Edits to a minibinder against a THIF-type NAD/FAD binding fold protein

The starting design was an 86-residue helical minibinder that lay against its target mainly through its third helix. The target was a THIF-type NAD/FAD binding fold domain-containing protein from Bacillota, possibly a single domain of it. All structures and effects on binding were computed, and none was measured by experiment.

Target: MKKKDKTSWNDYEEIFPFIVQIGTGGTGGYLVQHIAQLLGTTGQPATYVVADPDVIEEKNLGNQLFLKSEVGMKKAEVLAQRYSYAYNLDIRSFTDRYIESVEDIRSLFNQDYMDVGQGGFSNKLLLPILIGCVDNNFSRQIMHEFFQQYPGIYIDAGNEATEVPADWQTRAKSEWTEAELQTFKESGWSGQVVTGVNLNLAKLPAVGEVYPDILEDNGSIRPSSLSCTQLTASEPQRLIVNKFAATAILSVLTEIVEDHTVSRHVTFFHAKKGYMRSTEAGVEA

Starting design: GSYTPEEQEIKNEIMDYLEEYKQELKEFIEKHGGNLTEKMEKIIAVIRMHMERVEEALDNYDLKKAIRELDKVSIHLFKLELKGDQ

Structure prediction before any mutation:
């Protein structure tokens, strides 16, 4: 048995993905469209839940897929409704609060379709897929803990933020020093997507095992506890990096849908250098 | 028939998981005792069926089938635990 065969389920007649996505910001917003298009065009039976309590603001209109008439509405709800209509799907949204515990994640997987089980005979593999499109290590720690306890796949996107001056929100870019401008111009182009697998003998380390510093970041604060000032102080990410990250996640999901396989473990990308490369699943063991 | 050394290691790993799941199922049933719903009982029956199929596949030297049946055990146990949250 080849090592990569351990993360392949192509001997099942069908799979049924249970997809839960946390976050609809820069990366997550594009990803909702990508996943909806994948499911709609392939006809892959699946569930898709998008969780994010964030509200659309005027500052989002230039960089995210929202309309002026949608300001004040919940991002996850708008995207779920839009792409359910566009692709004839039933994408669900959860907008009540941030996802901040393993129990919160379990509740997102606990849907009515789990009670009815399966379409057709029992030769279908029900496959939980958790996708993290978050910008903080507290949330990653919770998702990683869920991954360690329950069967399924956990995909995390981590994007390099731009390096900006400490007062970037109040000092115009025209007032930045040459050093500050150079640092900004050279930063914020890269990222990675890590695909963890935890289904019996099919094991692939998730983001907290690949980057242990994530699990050791005890200073990361839960999103619901951040002040308005703290929430707006996040270092900005480049549009192109968010699109690369969303495409990298889509590429992994496409292989799962078409080949019932995870062959890529860590996918690195650099939007300025113009590359996307992956390590092979099962080689690092 | 017989297993090669490499296959025996895989079989042992499968059996270790199966024993963990048998213990988890036992603990779930004990925790929920007289409060098992009809839906929970149906899921438990499905889990036990797949557990038997793991053992049958191992006895027939079919490791791939044993792995597939073990996948079903773990997923249905996850479904059972979600019902226990309610």
């Amino acid at each position: 048995m080849k090592k990569k065969d351990k993360t392949s389920w192509n001997d099942y007649e069908e799979i049924f993905p249970f997809i839960v996505q946390i976050g609809t910001g820069g990366t997550g917003g594009y990803l909702v469209q990508h996943i909806a298009q994948l499911l709609g065009t392939t006809g892959q039976p699946a569930t898709y839940v998008v969780a994010d309590p964030d509200v659309i603001e005027e500052k989002n209109l230039g960089n995210q897929l929202f309309l002026k008439s949608e300001v004040g509405m919940k991002k996850a709800e708008v995207l779920a409704q839009r792409y359910s209509y566009a692709y004839n799907l039933d994408i669900r949204s959860f907008t009540d609060r941030y996802i901040e515990s393993v129990e919160d994640i379990r509740s997102l997987f606990n849907q009515d379709y789990m009670d009815v089980g399966q379409g057709g005979f029992s030769n279908k593999l029900l496959l939980p897929i958790l996708i993290g499109c978050v910008d903080n290590n507290f949330s990653r720690q919770i998702m990683h803990e869920f991954f360690q306890q329950y069967p399924g796949i956990y995909i995390d996107a981590g994007n390099e933020a731009t390096e900006v001056p400490a007062d970037w929100q109040t000092r115009a870019k025209s007032e930045w020093t040459e050093a500050e401008l150079q640092t900004f111009k050279e930063s914020g182009w890269s990222g990675q997507v890590v695909t963890g697998v935890n289904l019996n003998l099919a094991k692939l380390p998730a983001v907290g095992e690949v980057y242990p510093d994530i699990l050791e970041d005890n200073g990361s604060i839960r999103p619901s506890s951040l002040s308005c000032t703290q929430l707006t102080a996040s270092e900005p990410q480049r549009l192109i990096v968010n699109k690369f990250a969303a495409t990298a996640i889509l590429s992994v999901l496409t292989e799962i849908v078409e080949d019932h396989t995870v062959s890529r473990h860590v996918t690195f990308f650099h939007a300025k250098k113009g590359y996307m490369r992956s390590t092979e699943a099962g080689v690092e063991a | 028939g017989s297993y090669t050394p490499e296959e025996q290691e895989i079989k042992n790993e499968i059996m270790d998981y199966l024993e963990e799941y048998k213990q988890e199922l036992k603990e779930f049933i004990e925790k929920h005792g007289g409060n098992l719903t009809e839906k929970m009982e149906k899921i438990i029956a499905v889990i036990r069926m797949h557990m038997e199929r793991v053992e049958e596949a191992l006895d027939n030297y079919d490791l791939k089938k044993a792995i597939r049946e073990l996948d079903k055990v773990s997923i249905h146990l996850f479904k059972l635990e979600l019902k226990g949250d309610q």

On helix 3, the binder's I75, F78 and L82 covered a hydrophobic patch that included the target's F109, L126, P128, F146, Y150 and P151. The binder's Y17, Y21, D71 and S74 hydrogen-bonded to the target's N200, and salt bridges reached the target's D11, R106 and D115. Each step edited the template, meaning the best design so far, and was compared with it.

Step 1. Q86->Y replaced the binder's C-terminal glutamine, which only grazed the target's N110. For this variant, binding probably deteriorated sharply. The binder took a different pose, in which its Y86 had no lasting contact. The contacts did not explain so large an effect from a terminal residue, and the edit was dropped.

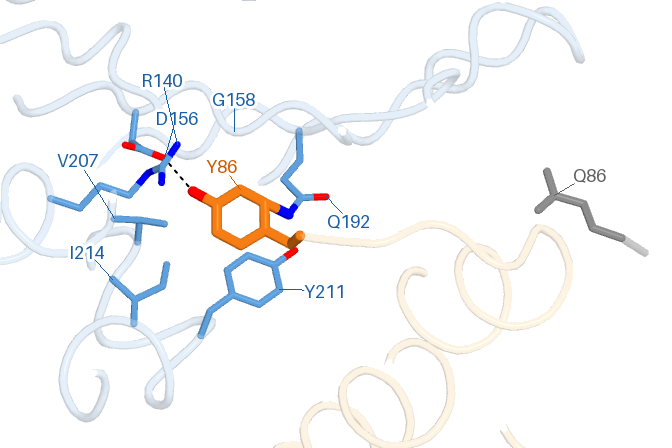
Q86->Y with the old binder laid onto the new pose, showing the old side chain in gray, the new one in orange and target residues including R140, D156 and Y211 in blue. Each close-up shows one of several predicted models, with close polar atoms joined by dashes; some don't hold up in repeat predictions, and the text doesn't count them.

Step 2. E13->M + R68->V changed a binder glutamate resting on the target's L201 and an arginine that lay against the target's D11 and Y12, salt-bridged to D11. The predicted call was much worse. No reliable pose emerged. Valine could neither pair with an aspartate nor reach as far as arginine, a plausible cost, though the methionine may have shared the blame. Neither edit was kept.

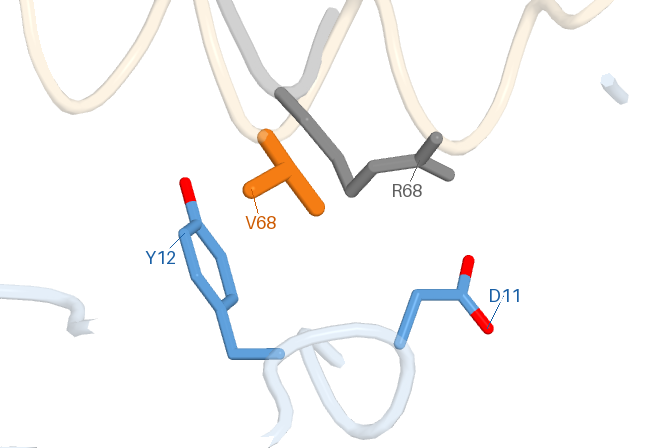
R68->V with the target's D11 and Y12.

Step 3. The binder was altered by E13->F + K83->V, at the glutamate on the target's L201 and a lysine salt-bridged to the target's D115. Its predicted grip was greatly loosened. Again the binder could not be placed with confidence. Trading charged residues for hydrophobic ones may have removed interactions that oriented it, but neither edit was tried alone. The template stood.

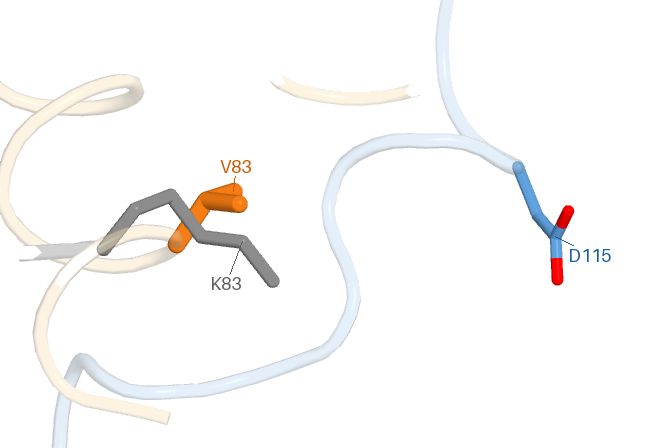
K83->V with the target's D115.

Step 4. D71->E + K83->R kept both charges. The binder's D71 had touched the target's L199 and hydrogen-bonded to N200, while its K83 paired with the target's D115. Relative to the template, the edits seemed in the model to strongly disfavor complex formation. The pose shifted, putting the binder's E71 on the target's T279, close to the like-charged E280, and its R83 in a salt bridge with the target's E160. Preserving charge was apparently not enough when length and shape changed, and both edits were discarded.

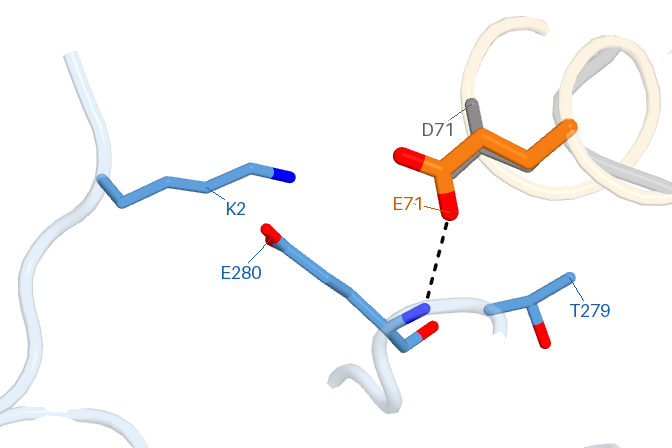
D71->E near the target's K2, T279 and E280, with the old binder laid onto the new pose.

Step 5. The change was I67->N + D71->N, where the binder's isoleucine had rested on the target's L201 and its aspartate had met the target's L199 and N200. The predicted hold on the target was tighter. The binder's N67 still touched L201, and its N71 kept the hydrogen bond to N200. Elsewhere the binder's K64 paired with the target's D11, and its S74 met the target's P151. A neutral amide probably cost less to bury than a carboxylate, although the edits were not separated. Both entered the template.

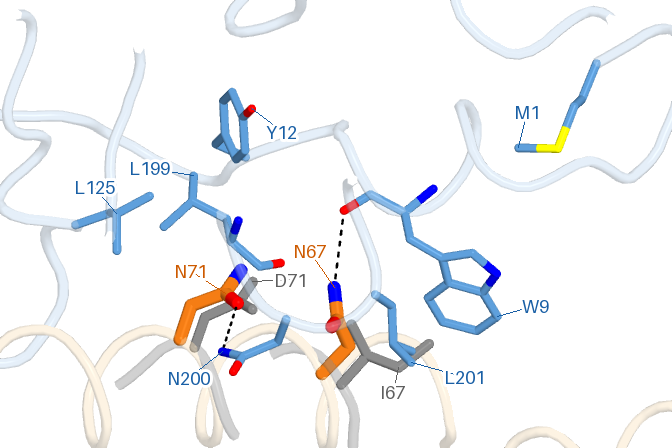
I67->N + D71->N among the target's M1, Y12, L199, N200 and L201.

Step 6. R68->H + F78->Y changed a binder arginine, now lying on the target's E13, and the phenylalanine seated among the target's F109, P128, F146, Y150 and P151. The variant was predicted to perform worse than the template. The binder's H68 hydrogen-bonded to the target's E13 and the backbone of D11, but its Y78 retained only Y150 and P151. The binder's L82 also left the target's F109. The added hydroxyl may have kept the ring out of the hydrophobic pocket. The pair was not kept.

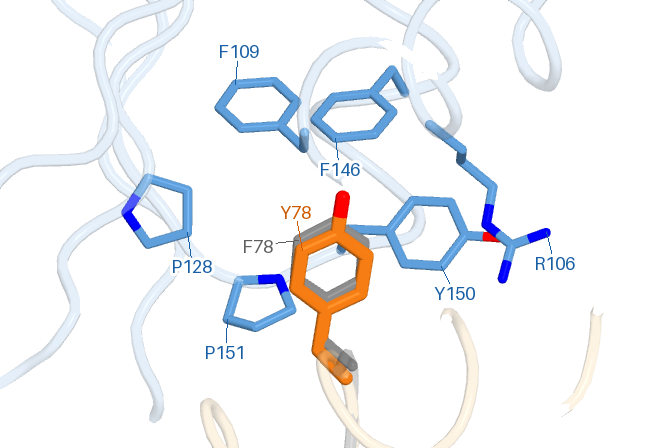
F78->Y with the target's F109, P128, F146, Y150 and P151.

Step 7. A45->E replaced an alanine on the binder's helix 2 that had no regular contact with the target. For this variant, binding probably persisted about unchanged. The glutamate reached the target's F121, while the binder's K64 lost its salt bridge to the target's D11. The position appeared peripheral enough to tolerate a charge, and the template was retained.

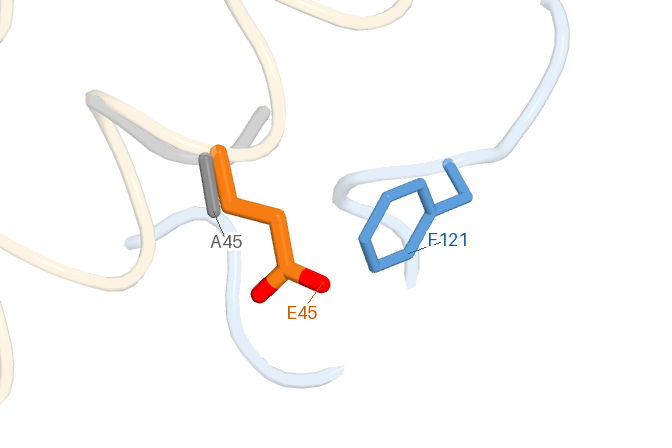
A45->E beside the target's F121.

Step 8. A45->E + M49->E changed two helix 2 residues of the binder, neither in steady contact with the target. The predicted call was no real difference. Both glutamates stayed clear of the target and presumably remained in water. The binder's Q86 gained a hydrogen bond to the target's N110, and its S74 left the target's P151. Neither edit was carried forward.

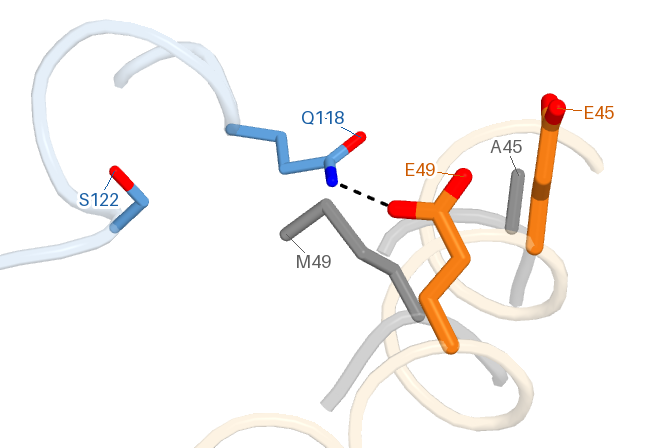
A45->E + M49->E with the target's Q118 and S122.

Step 9. The binder was altered by E81->I, at a helix 3 glutamate that hydrogen-bonded to the target's R106 through its backbone. Its predicted grip was tightened. The isoleucine settled against the target's Y150. The binder's R68 also took over from K64 in pairing with the target's D11, and its N67 reached the target's M1. A nonpolar side chain likely suited the rim of the hydrophobic patch better than an acid. This gain came from a single edit, which joined the template.

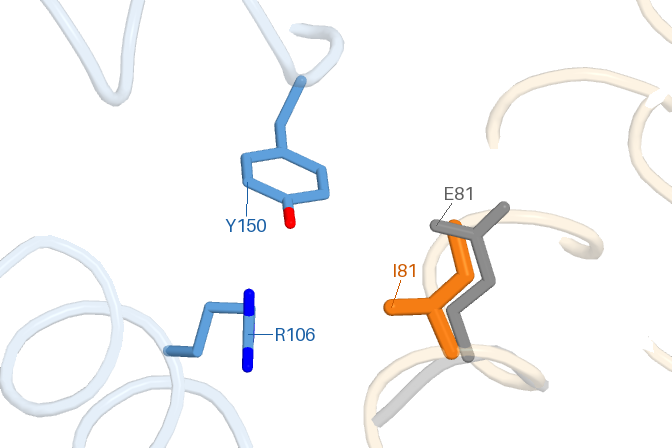
E81->I with the target's R106 and Y150.

Step 10. K79->F + Q86->N changed a binder lysine lying on the target's M114 and the terminal glutamine, by now hydrogen-bonded to the target's N110. Relative to the template, the edits seemed in the model to favor complex formation. The binder's F79 nestled against the target's F18, Y113 and L126, while its N86 made no lasting contact. On helix 2, the binder's I43 met the target's Y113 and M114 and its K39 paired with the target's D112, although its I81 left Y150. Replacing a charge with a hydrophobic group in these nonpolar surroundings was the likelier source of the gain, but it was not isolated. Both edits were adopted.

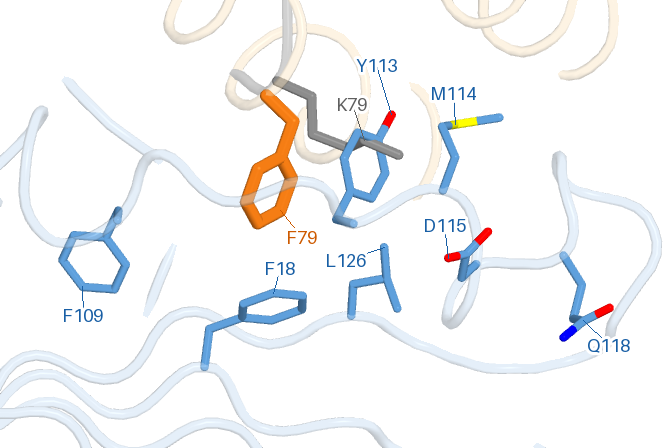
K79->F among the target's F18, Y113, M114 and L126.

Step 11. The change was Y17->I + L82->V. The binder's tyrosine had hydrogen-bonded to the target's K203 and the backbone of N200, and its leucine had lain across the target's R106, F109 and N110. The predicted hold was neither tighter nor looser. The binder's I17 merely leaned on N200, and its V82 only on N110. The lost interactions may have been dispensable, or offset as the binder's K39 met the target's M114 and its S74 the target's P151. The template stayed.

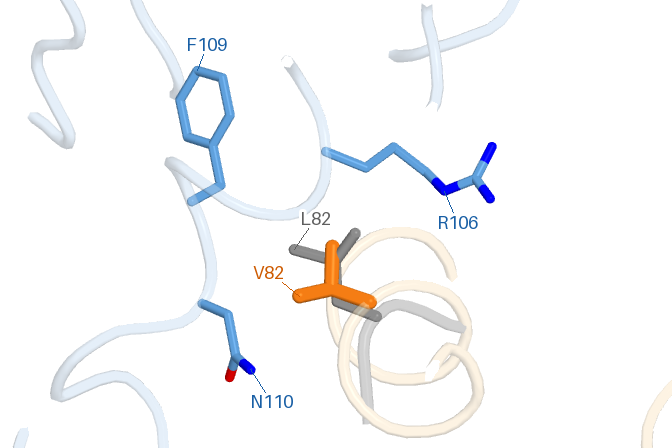
L82->V with the target's R106, F109 and N110.

Step 12. N71->R + S74->W changed two binder residues hydrogen-bonded to the target's N200; the asparagine also bonded to the target's Y12 and touched L199. The variant was predicted to perform worse than the template. The binder's R71 only rested on Y12, while its W74 spread over the target's Y150, P151 and N198 to N200. Both hydrogen bonds to N200 disappeared, as did one from the backbone of the binder's L70. Bulk had probably disrupted a close polar fit, and the edits were dropped.

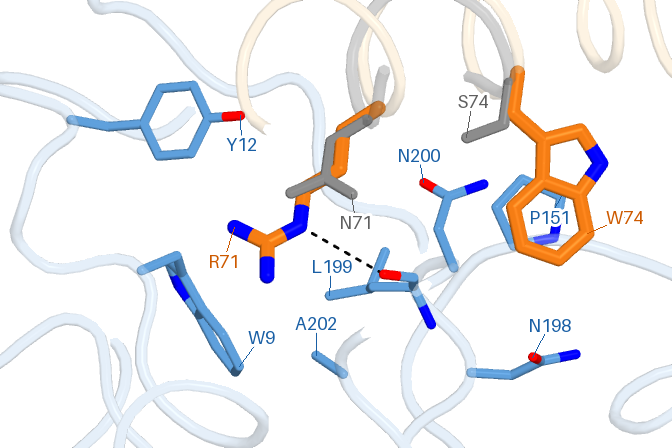
N71->R + S74->W among the target's Y12, P151, N198, L199 and N200.

Step 13. H76->F + F78->L replaced a binder histidine hydrogen-bonded to the target's Y113 and the phenylalanine in the pocket lined by the target's F109, P128 and F146. For this variant, binding probably deteriorated. The binder's F76 met the target's L126 instead of Y113, and its L78 reached only the target's Y150 and P151, as tyrosine had in step 6. Leucine was perhaps too small to fill the pocket, and the lost hydrogen bond may have added to the cost. Neither edit was kept.

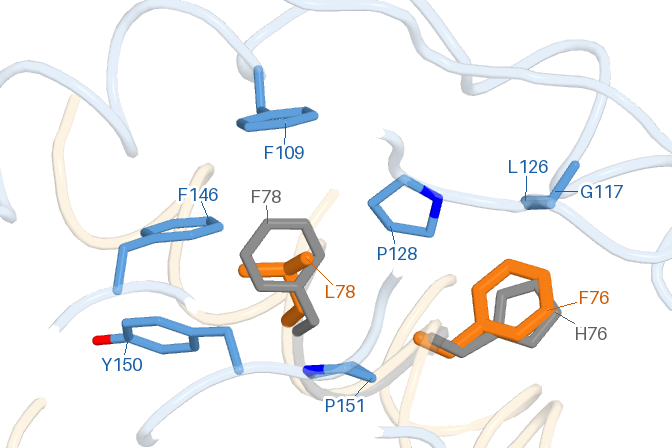
H76->F + F78->L with the target's F109, L126, P128, F146, Y150 and P151.

Step 14. M49->E + N71->D changed a binder methionine that now lay on the target's G120 and F121, and the asparagine bonded to the target's Y12 and N200. The predicted call was worse. The binder's E49 retained only F121, and its D71 held N200 but lost Y12. This fitted the preference for a neutral amide inferred in step 5. However, M49->E could also have mattered, since the methionine had joined the interface after step 8. The template was unchanged.

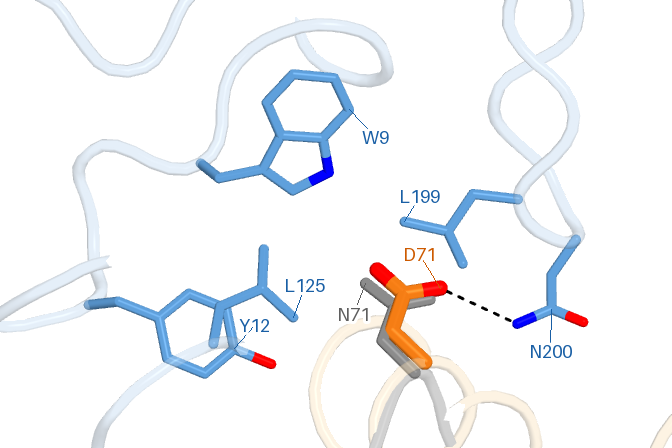
N71->D with the target's W9, Y12, L125, L199 and N200.

Step 15. The binder was altered by R53->I + N71->Q, at an arginine that brushed the target's G120 and F121 and the asparagine linking the target's Y12 and N200. Its predicted grip was loosened. The binder's I53 made no steady contact. Its Q71 kept the bond to Y12 but bonded to the backbone of the target's L199 in place of N200. The extra methylene probably carried the amide past its partner, though a cost from R53->I could not be excluded. Both were discarded.

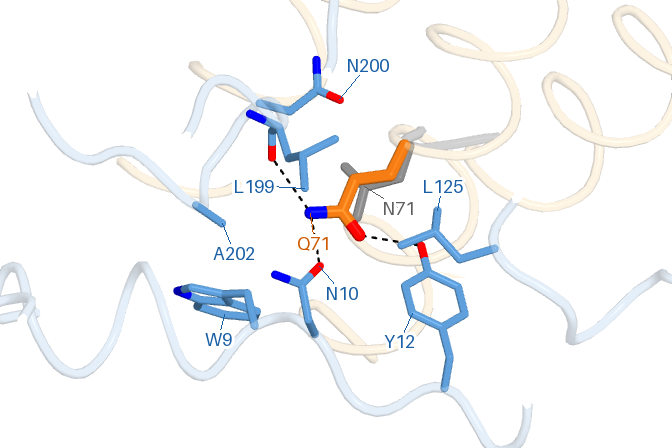
N71->Q with the target's Y12, L199 and N200.

Step 16. K72->T + F79->I changed a binder lysine that lay on the target's Y12 and bonded to the backbone of S122, and the phenylalanine against the target's F18, Y113 and L126. Relative to the template, the edits seemed in the model to leave complex formation about unaffected. The binder's T72 only skimmed the target's F121, and its I79 the target's V116 and L126. In possible compensation, the binder's E69 bonded to the target's S122 and its I81 returned to the target's Y150. A ring at position 79 thus appeared not to be essential. The template was retained.

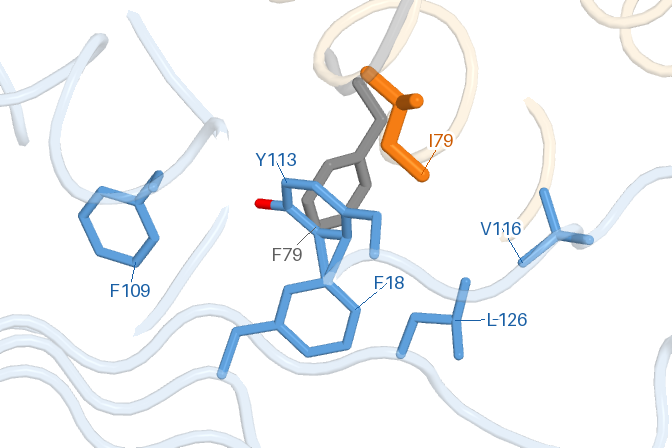
F79->I with the target's F18, Y113, V116 and L126.

Step 17. The change was I75->M + F79->R. The binder's isoleucine had sat among the target's L125, L126, P151 and L199, and its phenylalanine against the target's F18, Y113 and L126. The predicted hold was much looser. The binder's M75 kept similar neighbors, but its R79 turned toward the target's M114, D115 and Q118, and its I43 left the target's Y113 and M114. New salt bridges from the binder's R79 and K83 to D115 did not make up the difference. Returning a charge to position 79 was the likelier cause, though the methionine was not tested alone. Neither edit was kept.

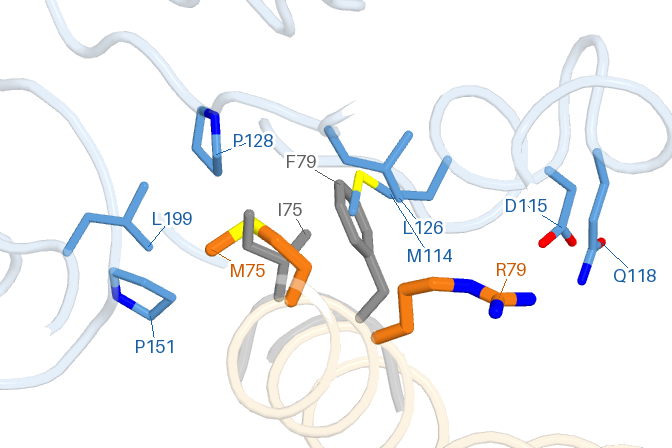
I75->M + F79->R with the target's M114, D115, Q118, L126, P151 and L199.

The best design overall was the template from step 10, carrying I67->N + D71->N + K79->F + E81->I + Q86->N. It had a confidently modelled interface and was predicted to bind far better than the starting design.

Final design: GSYTPEEQEIKNEIMDYLEEYKQELKEFIEKHGGNLTEKMEKIIAVIRMHMERVEEALDNYDLKKANRELNKVSIHLFFLILKGDN

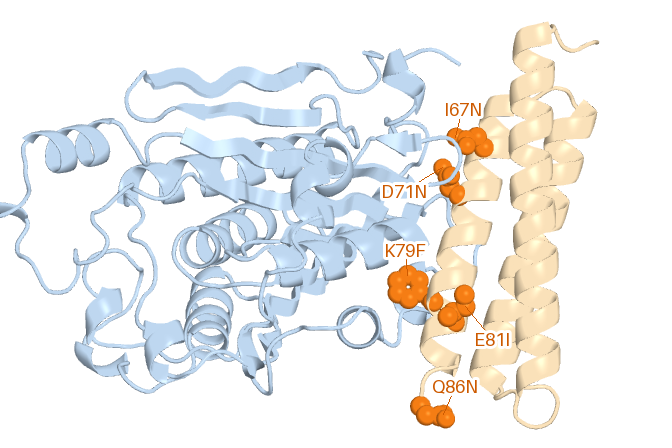
The whole final complex, with the target in pale blue, the binder in pale orange and the side chains that differ from the start as orange spheres.

Against this target, the predictions favored a hydrophobic face on the binder's helix 3, though most of the evidence came from paired edits. Binder position 78 did best with phenylalanine, which reached the target's F109, P128 and F146 where tyrosine and leucine did not. Alongside it, the binder's I75 covered the target's L126, P151 and L199. Position 79 favored a nonpolar residue, phenylalanine or isoleucine, over a positive charge, and position 81 favored isoleucine over glutamate.

Around the target's N200, the predictions favored compact, neutral hydrogen-bonding groups: asparagine at binder position 71 and serine at 74, with the binder's Y21 bonding nearby. Every variant that put a charged or longer residue in place of the binder's N71 fared worse. The binder's Y17 and L82 tolerated smaller hydrophobic replacements, and its position 45 tolerated an acid.

The predictions also favored keeping the binder's R68, near the target's D11 and Y12, and its E13 and K83, since every pair that altered one of them lost ground. The things to avoid were bulk beside the target's N200, tyrosine at the binder's C-terminus, and giving up hydrophobic packing for a salt bridge to the target's D115.